Client: The target is a thioredoxin-like fold domain-containing protein from Eubacteriales: MKEILMMKLESCPYCHQALDMMEELKREQPEYKNIPVKMVNEDEDTELSESLDYWYVPTFYVDGKKLHEGVPTKEKIKKVFEGALKE

My starting design is a 90-residue minibinder: GNSFIMFKFMKSKEFNKDLRKAFSEEGLSGNKVTAEILAEMAKGKSPEEAVEKLRETVKDEERFQRARKAFLEVFEKHAKKEEALLAAEQ

The two are predicted to dock like this:
Amino acid sequence: MKEILMMKLESCPYCHQALDMMEELKREQPEYKNIPVKMVNEDEDTELSESLDYWYVPTFYVDGKKLHEGVPTKEKIKKVFEGALKE
Amino acid sequence: GNSFIMFKFMKSKEFNKDLRKAFSEEGLSGNKVTAEILAEMAKGKSPEEAVEKLRETVKDEERFQRARKAFLEVFEKHAKKEEALLAAEQ
């Protein structure tokens, strides 16, 4: 089980949508609650943000590999959780 | 040719914060997008020319036009403030 890194911004409506989808998925599949998620606002850690290769928020990484970037869907966020469980 | 001269406000925290907020509302990384556009302007491009750099990243025309409009509005707001301050110093 690997840690998920989520790059986000407070003003981004897609980031809020992703957070809501994550909570929905955790309710539907309780094993997702055990996956550690590090949530980073890019404004609060510009050094980390500049070191990563994303252009849209939200963006999700597992083991340094980008699993999702941009407008979320519940299906895409589920794949991020599944990616963290596989590793 | 013609070179666009960087304004003092372009390095200010207030301007950079306004830009990052405007881009984040469109789902863009404010840090990266702001840095790219300012780098183009540092090469002498006007704000209108510099923001065209976003076409390399933002392929959807409607999203691009919204981001372009947001950038230019923030830029104009701060440019008017700096021009007014300079005029008041006369």

What does the site look like?

Consultant: The structures and outcomes here are all computed, with no experimental confirmation. The target presents an aromatic loop, Tyr54, Trp55 and Tyr56, along with the acidic helix residues Glu42 and Asp43. The binder's loop from Gly27 to Ser29 makes backbone hydrogen bonds with target Val57 and Trp55. Its third helix meets target Glu42, Tyr54 and Trp55, while binder Arg20 forms a salt bridge with target Asp43.

Client: What happens to binding if the first trial introduces S24Y+K32Y?

Consultant: Predicted binding decreases. Binder Ser24, in helix 2, rests against target Leu9, while binder Lys32, in helix 3, hydrogen bonds to the backbone of target Ser49 and Leu52. The variant has no reliable pose. The rings may be too bulky, but their effects can't be separated.

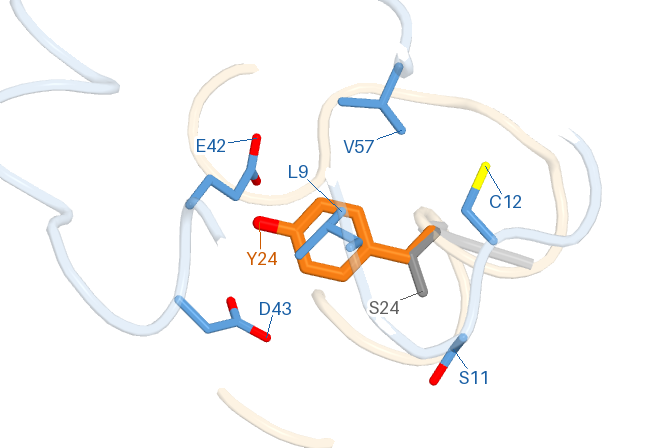
S24Y overlaid on the earlier pose, with the old side chain gray, the new one orange, and target residues including Leu9 and Ser11 blue. Each close-up shows one of several predicted models, with close polar atoms joined by dashes; a bond that most other predictions lack is treated as absent in the text.

Client: Could S29N+V33L give the binder a tighter hold?

Consultant: No, a looser hold is predicted. The binder's loop residue Ser29 hydrogen bonds to target Glu42 and pairs backbones with target Trp55, which binder Val33 also touches from helix 3. Both replacements add bulk around that tryptophan, although the variant's placement is too uncertain to show a cause.

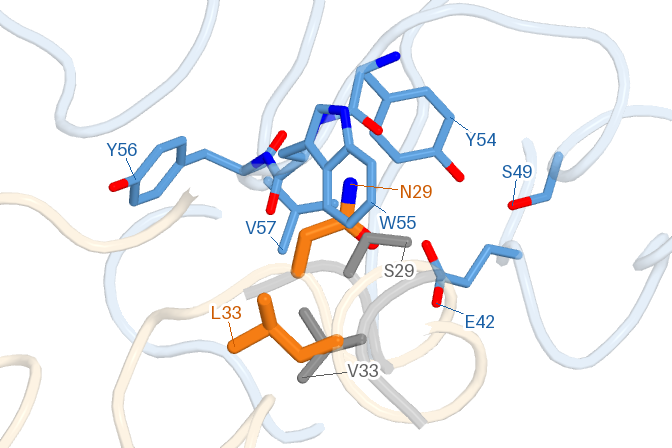
S29N+V33L superimposed on the earlier pose, near target Glu42, Tyr54 and Trp55.

Client: Should G27M+R63L bind worse than the current lead, which is still the starting design?

Consultant: Yes, it is expected to bind worse. Binder Gly27 pairs backbones with target Val57, and binder Arg63, in helix 5, lies against target Tyr56. No dependable pose emerges. Glycine allows backbone shapes that methionine resists, so the loop may suffer, but losing the arginine could matter too.

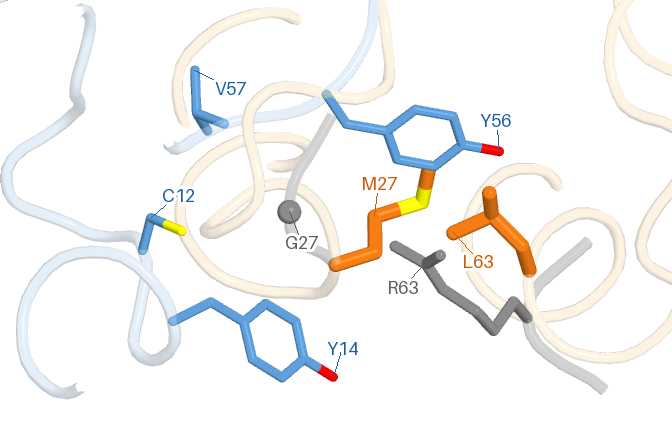
G27M+R63L laid onto the earlier pose, with target Tyr14, Tyr56 and Val57.

Client: What does S29N do alone?

Consultant: Computed binding falls, so this replacement is unfavorable even without V33L. The binder's serine fits against target Tyr54 and Trp55 while bonding to Glu42. Asparagine's contacts are uncertain, but its longer side chain plausibly can't do both in the same space.

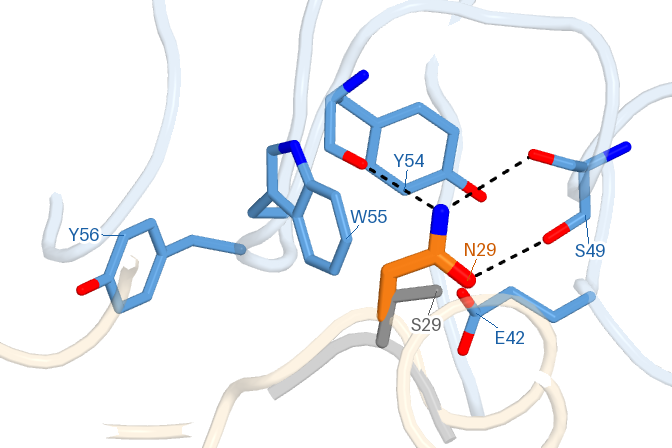
S29N with target Glu42, Tyr54 and Trp55.

Client: Could S24W+V58W tighten the hold?

Consultant: No, the modelled hold is looser. Binder Ser24 contacts target Leu9, whereas binder Val58, in a loop, only grazes target Tyr56. Tryptophans offer much more surface to bury, provided there is room. This variant can't be placed with confidence, so crowding is only a guess.

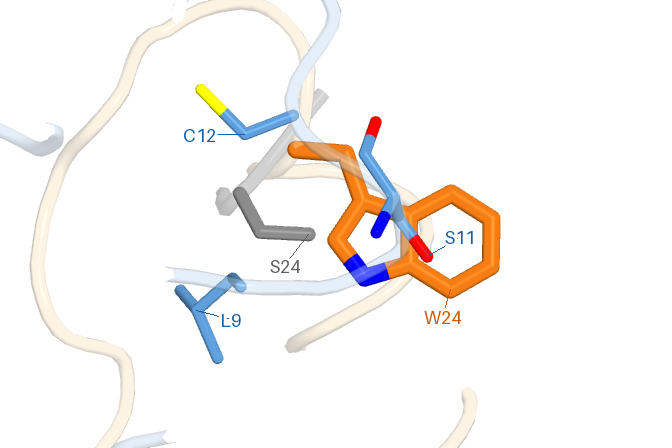
S24W overlaid on the earlier pose, beside target Leu9, Ser11 and Cys12.

Client: Should S24N bind worse than the current lead?

Consultant: Yes, the prediction is worse, and no clear binding arrangement emerges. Asparagine is only modestly larger than serine, which suggests that the spot beside target Leu9 has little room or suits a polar amide poorly.

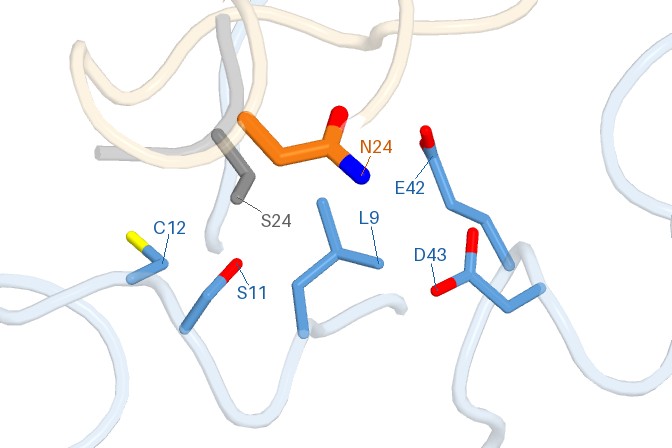
S24N with target Leu9, Ser11 and Asp43.

Client: Suppose I introduce K32E. What happens to binding?

Consultant: It is predicted to decrease. Binder Lys32 lies along target Tyr54 and Trp55 and donates hydrogen bonds to the target's backbone. Glutamate is shorter, negative and unable to donate to carbonyl oxygens. That is a likely explanation, though the new pose is unresolved.

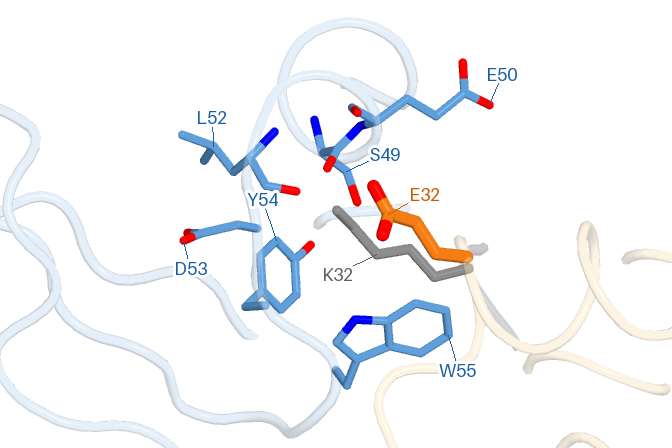
K32E laid onto the earlier pose, with target Ser49, Leu52, Tyr54 and Trp55.

Client: Might S24D give a firmer grip?

Consultant: No, a weaker grip is expected, with no trustworthy pose. Aspartate would put a charge where the binder's serine meets the nonpolar target Leu9. Since neutral asparagine also loses, size may be the shared problem.

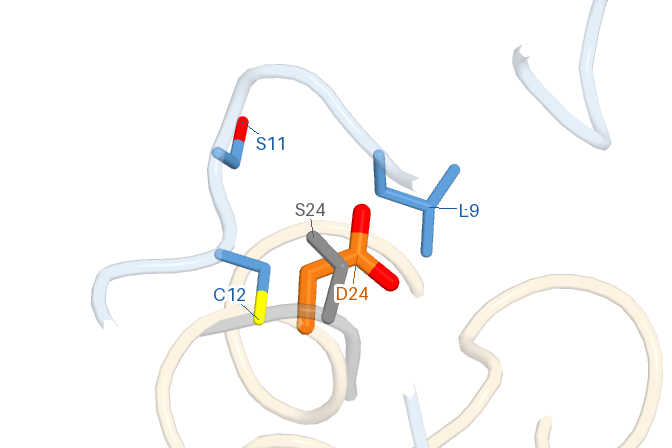
S24D beside target Leu9, Ser11 and Cys12.

Client: Would L28F bind worse than the current lead?

Consultant: No, it is predicted to bind better and becomes the current lead. At this binder loop position, both leucine and phenylalanine sit against target Tyr56. A flat ring probably matches the tyrosine better than a branched chain does. The gain comes even though binder Thr57 loses its packing against that tyrosine.

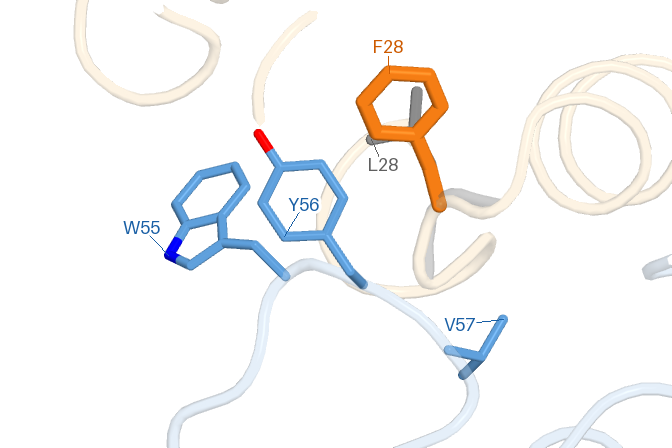
L28F with target Trp55, Tyr56 and Val57.

Client: Keeping L28F, what happens if I add V33F+T57K?

Consultant: Predicted binding increases, and both are carried forward. Binder Phe33 and, in helix 4, Lys57 touch target Trp55, as valine and threonine do in those positions. Lys57 adds a backbone hydrogen bond to target Tyr56, and binder Lys32 picks up bonds to the backbone of target Ser49 and Tyr54. A ring and a long chain may cover the tryptophan more fully, but this trial credits only the pair.

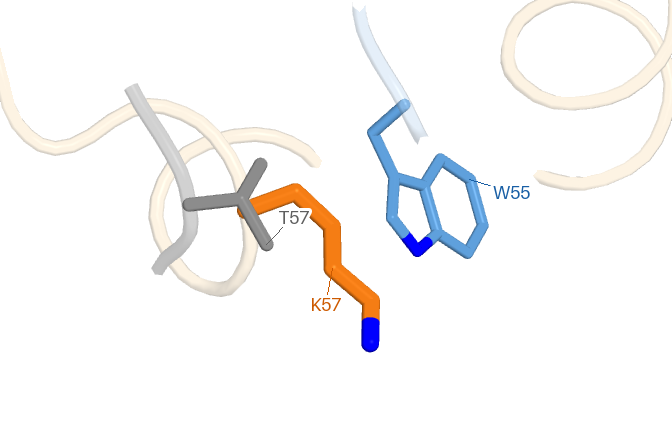
T57K beside target Trp55.

Client: Could N31K+V58Y tighten that design's hold?

Consultant: No, the computed hold is looser. In helix 3, binder Lys31 keeps the asparagine's contacts with target Glu42 and adds a hydrogen bond to target Thr46. Binder Tyr58 settles against target Tyr56, which valine only brushes. These contacts don't explain the loss, and they show that extra contacts needn't improve a design.

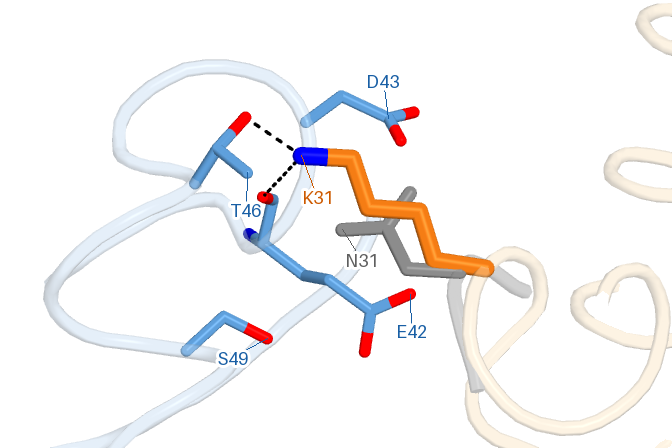
N31K with target Glu42, Asp43 and Thr46.

Client: Should S29N+R63K bind worse than the current lead?

Consultant: Yes, it is predicted to be far worse, without a credible pose. It changes binder Ser29, which links target Glu42 to the aromatic loop, and binder Arg63, which leans on target Tyr56. Lysine keeps the charge but lacks arginine's flat end. S29N is suspect because it loses alone, while the share of R63K is unknown.

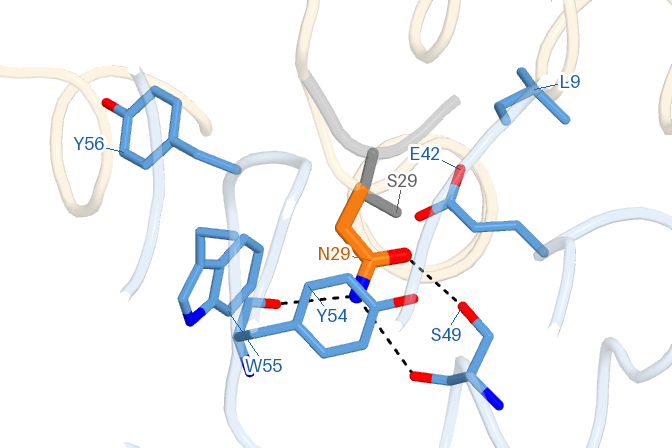
S29N among target Glu42, Tyr54, Trp55 and Tyr56.

Client: What happens to binding with K32D+E36I?

Consultant: Modelled binding drops sharply, and the binder sits differently. Binder Asp32 touches and hydrogen bonds to target Tyr14, in place of lysine's bonds to the backbone of target Ser49, Leu52 and Tyr54. In helix 3, binder Glu36 touches target Trp55, but Ile36 finds no lasting contact. Losing the lysine is a plausible cause, given K32E, though it isn't isolated here.

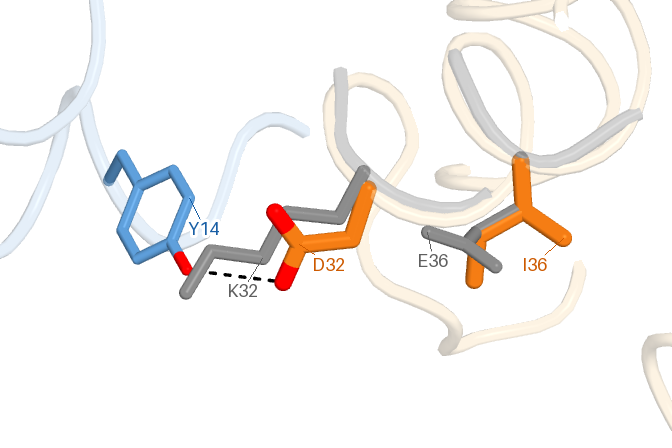
K32D+E36I near target Tyr14, with the old binder overlaid on the new pose.

Client: Could F9L+E36V give a tighter hold?

Consultant: Yes, a tighter hold is predicted, and both join the current lead. Binder position 9, in helix 1, has no consistent target contact with either side chain. Binder Val36 rests on target Trp55, as glutamate does there. A compact nonpolar group may suit that ring better, but an indirect effect of F9L remains possible.

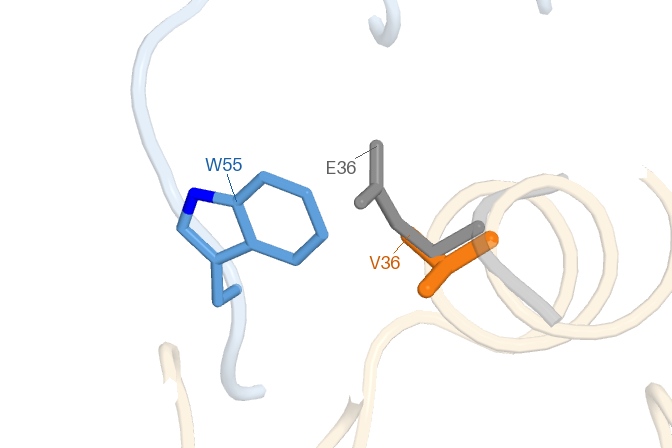
E36V beside target Trp55.

Client: Should adding E26S make that design bind worse?

Consultant: Yes, it is expected to bind worse. Binder position 26, in helix 2, hardly reaches target Tyr14 either way, and binder Ser24 even gains a hydrogen bond to target Ser11. The contacts leave this loss unexplained.

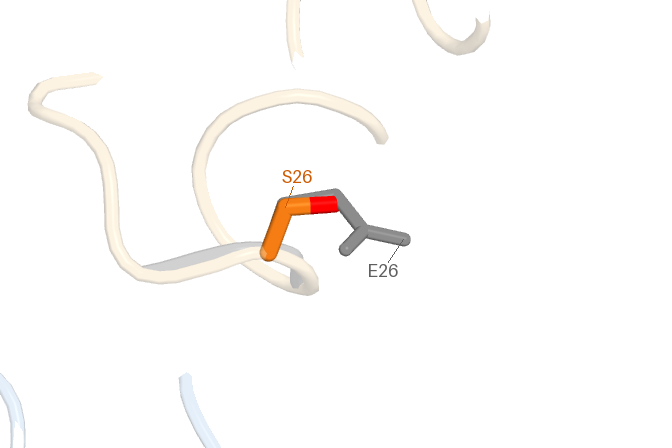
E26S, with no target residue near enough to be drawn.

Client: What if I introduce S24D+S29N?

Consultant: Predicted binding decreases greatly, and the binder has no settled placement. Its two serines meet target Leu9 and Glu42, respectively. Each replacement also loses alone in the starting design, and the changes carried forward evidently don't make the pair tolerable.

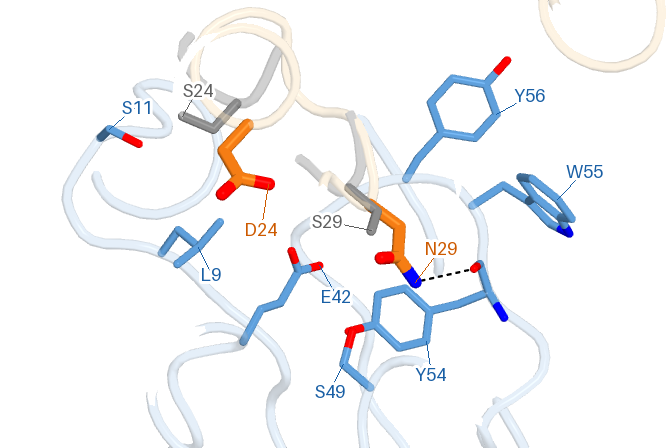
S24D+S29N with target Leu9, Glu42 and Trp55.

Client: Could G27K+N31H strengthen the hold?

Consultant: No, the predicted hold is much looser. Binder Gly27 and Asn31 use their backbones to hydrogen bond to target Val57 and Glu42, respectively. Larger side chains could distort this stretch, but the new contacts can't be read reliably, and neither replacement is tested alone.

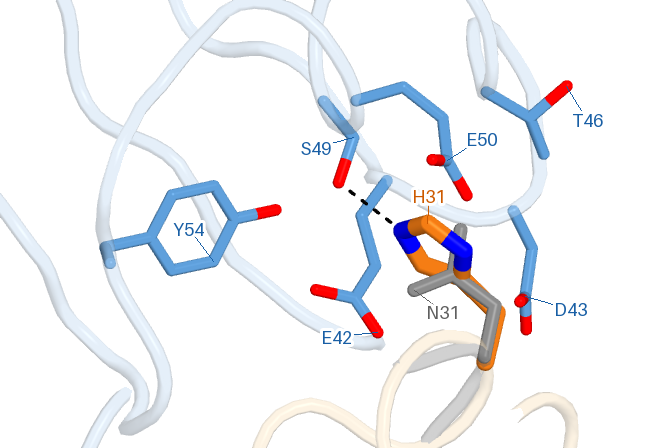
N31H with target Glu42, Thr46 and Ser49.

Client: Which design ranks best overall?

Consultant: The one carrying F9L+L28F+V33F+E36V+T57K, which has a confidently modelled interface and is predicted to bind far better than the start: GNSFIMFKLMKSKEFNKDLRKAFSEEGFSGNKFTAVILAEMAKGKSPEEAVEKLREKVKDEERFQRARKAFLEVFEKHAKKEEALLAAEQ

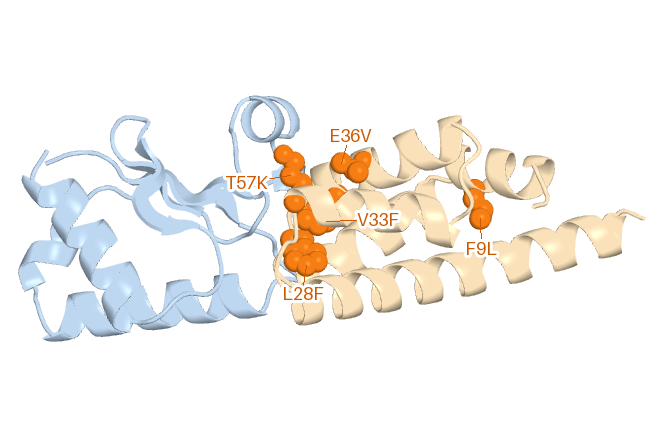
The whole final complex, with the target pale blue, the binder pale orange, and side chains that differ from the start as orange spheres.

Client: What does this target want from a binder?

Consultant: The predictions favor aromatic and nonpolar surface against target Trp55 and Tyr56. The clearest case is binder Phe28 on the tyrosine. Binder Phe33, Val36 and the long chain of Lys57 cover the tryptophan, though each is supported only as part of a pair.

They also favor keeping small serines at binder positions 24 and 29, and a lysine at 32 to reach the target's backbone. The best design retains Gly27 and Asn31 for backbone hydrogen bonds and Arg63 against target Tyr56, on evidence from paired trials only. Its Arg20 salt bridge to target Asp43 goes untested.

On the binder, the predictions argue against larger side chains at 24 or 29, an acid at 32, and trading Glu26 for serine. Aromatics at 58 appear only in losing pairs, so added bulk looks most promising at positions that already lie firmly against the target's rings.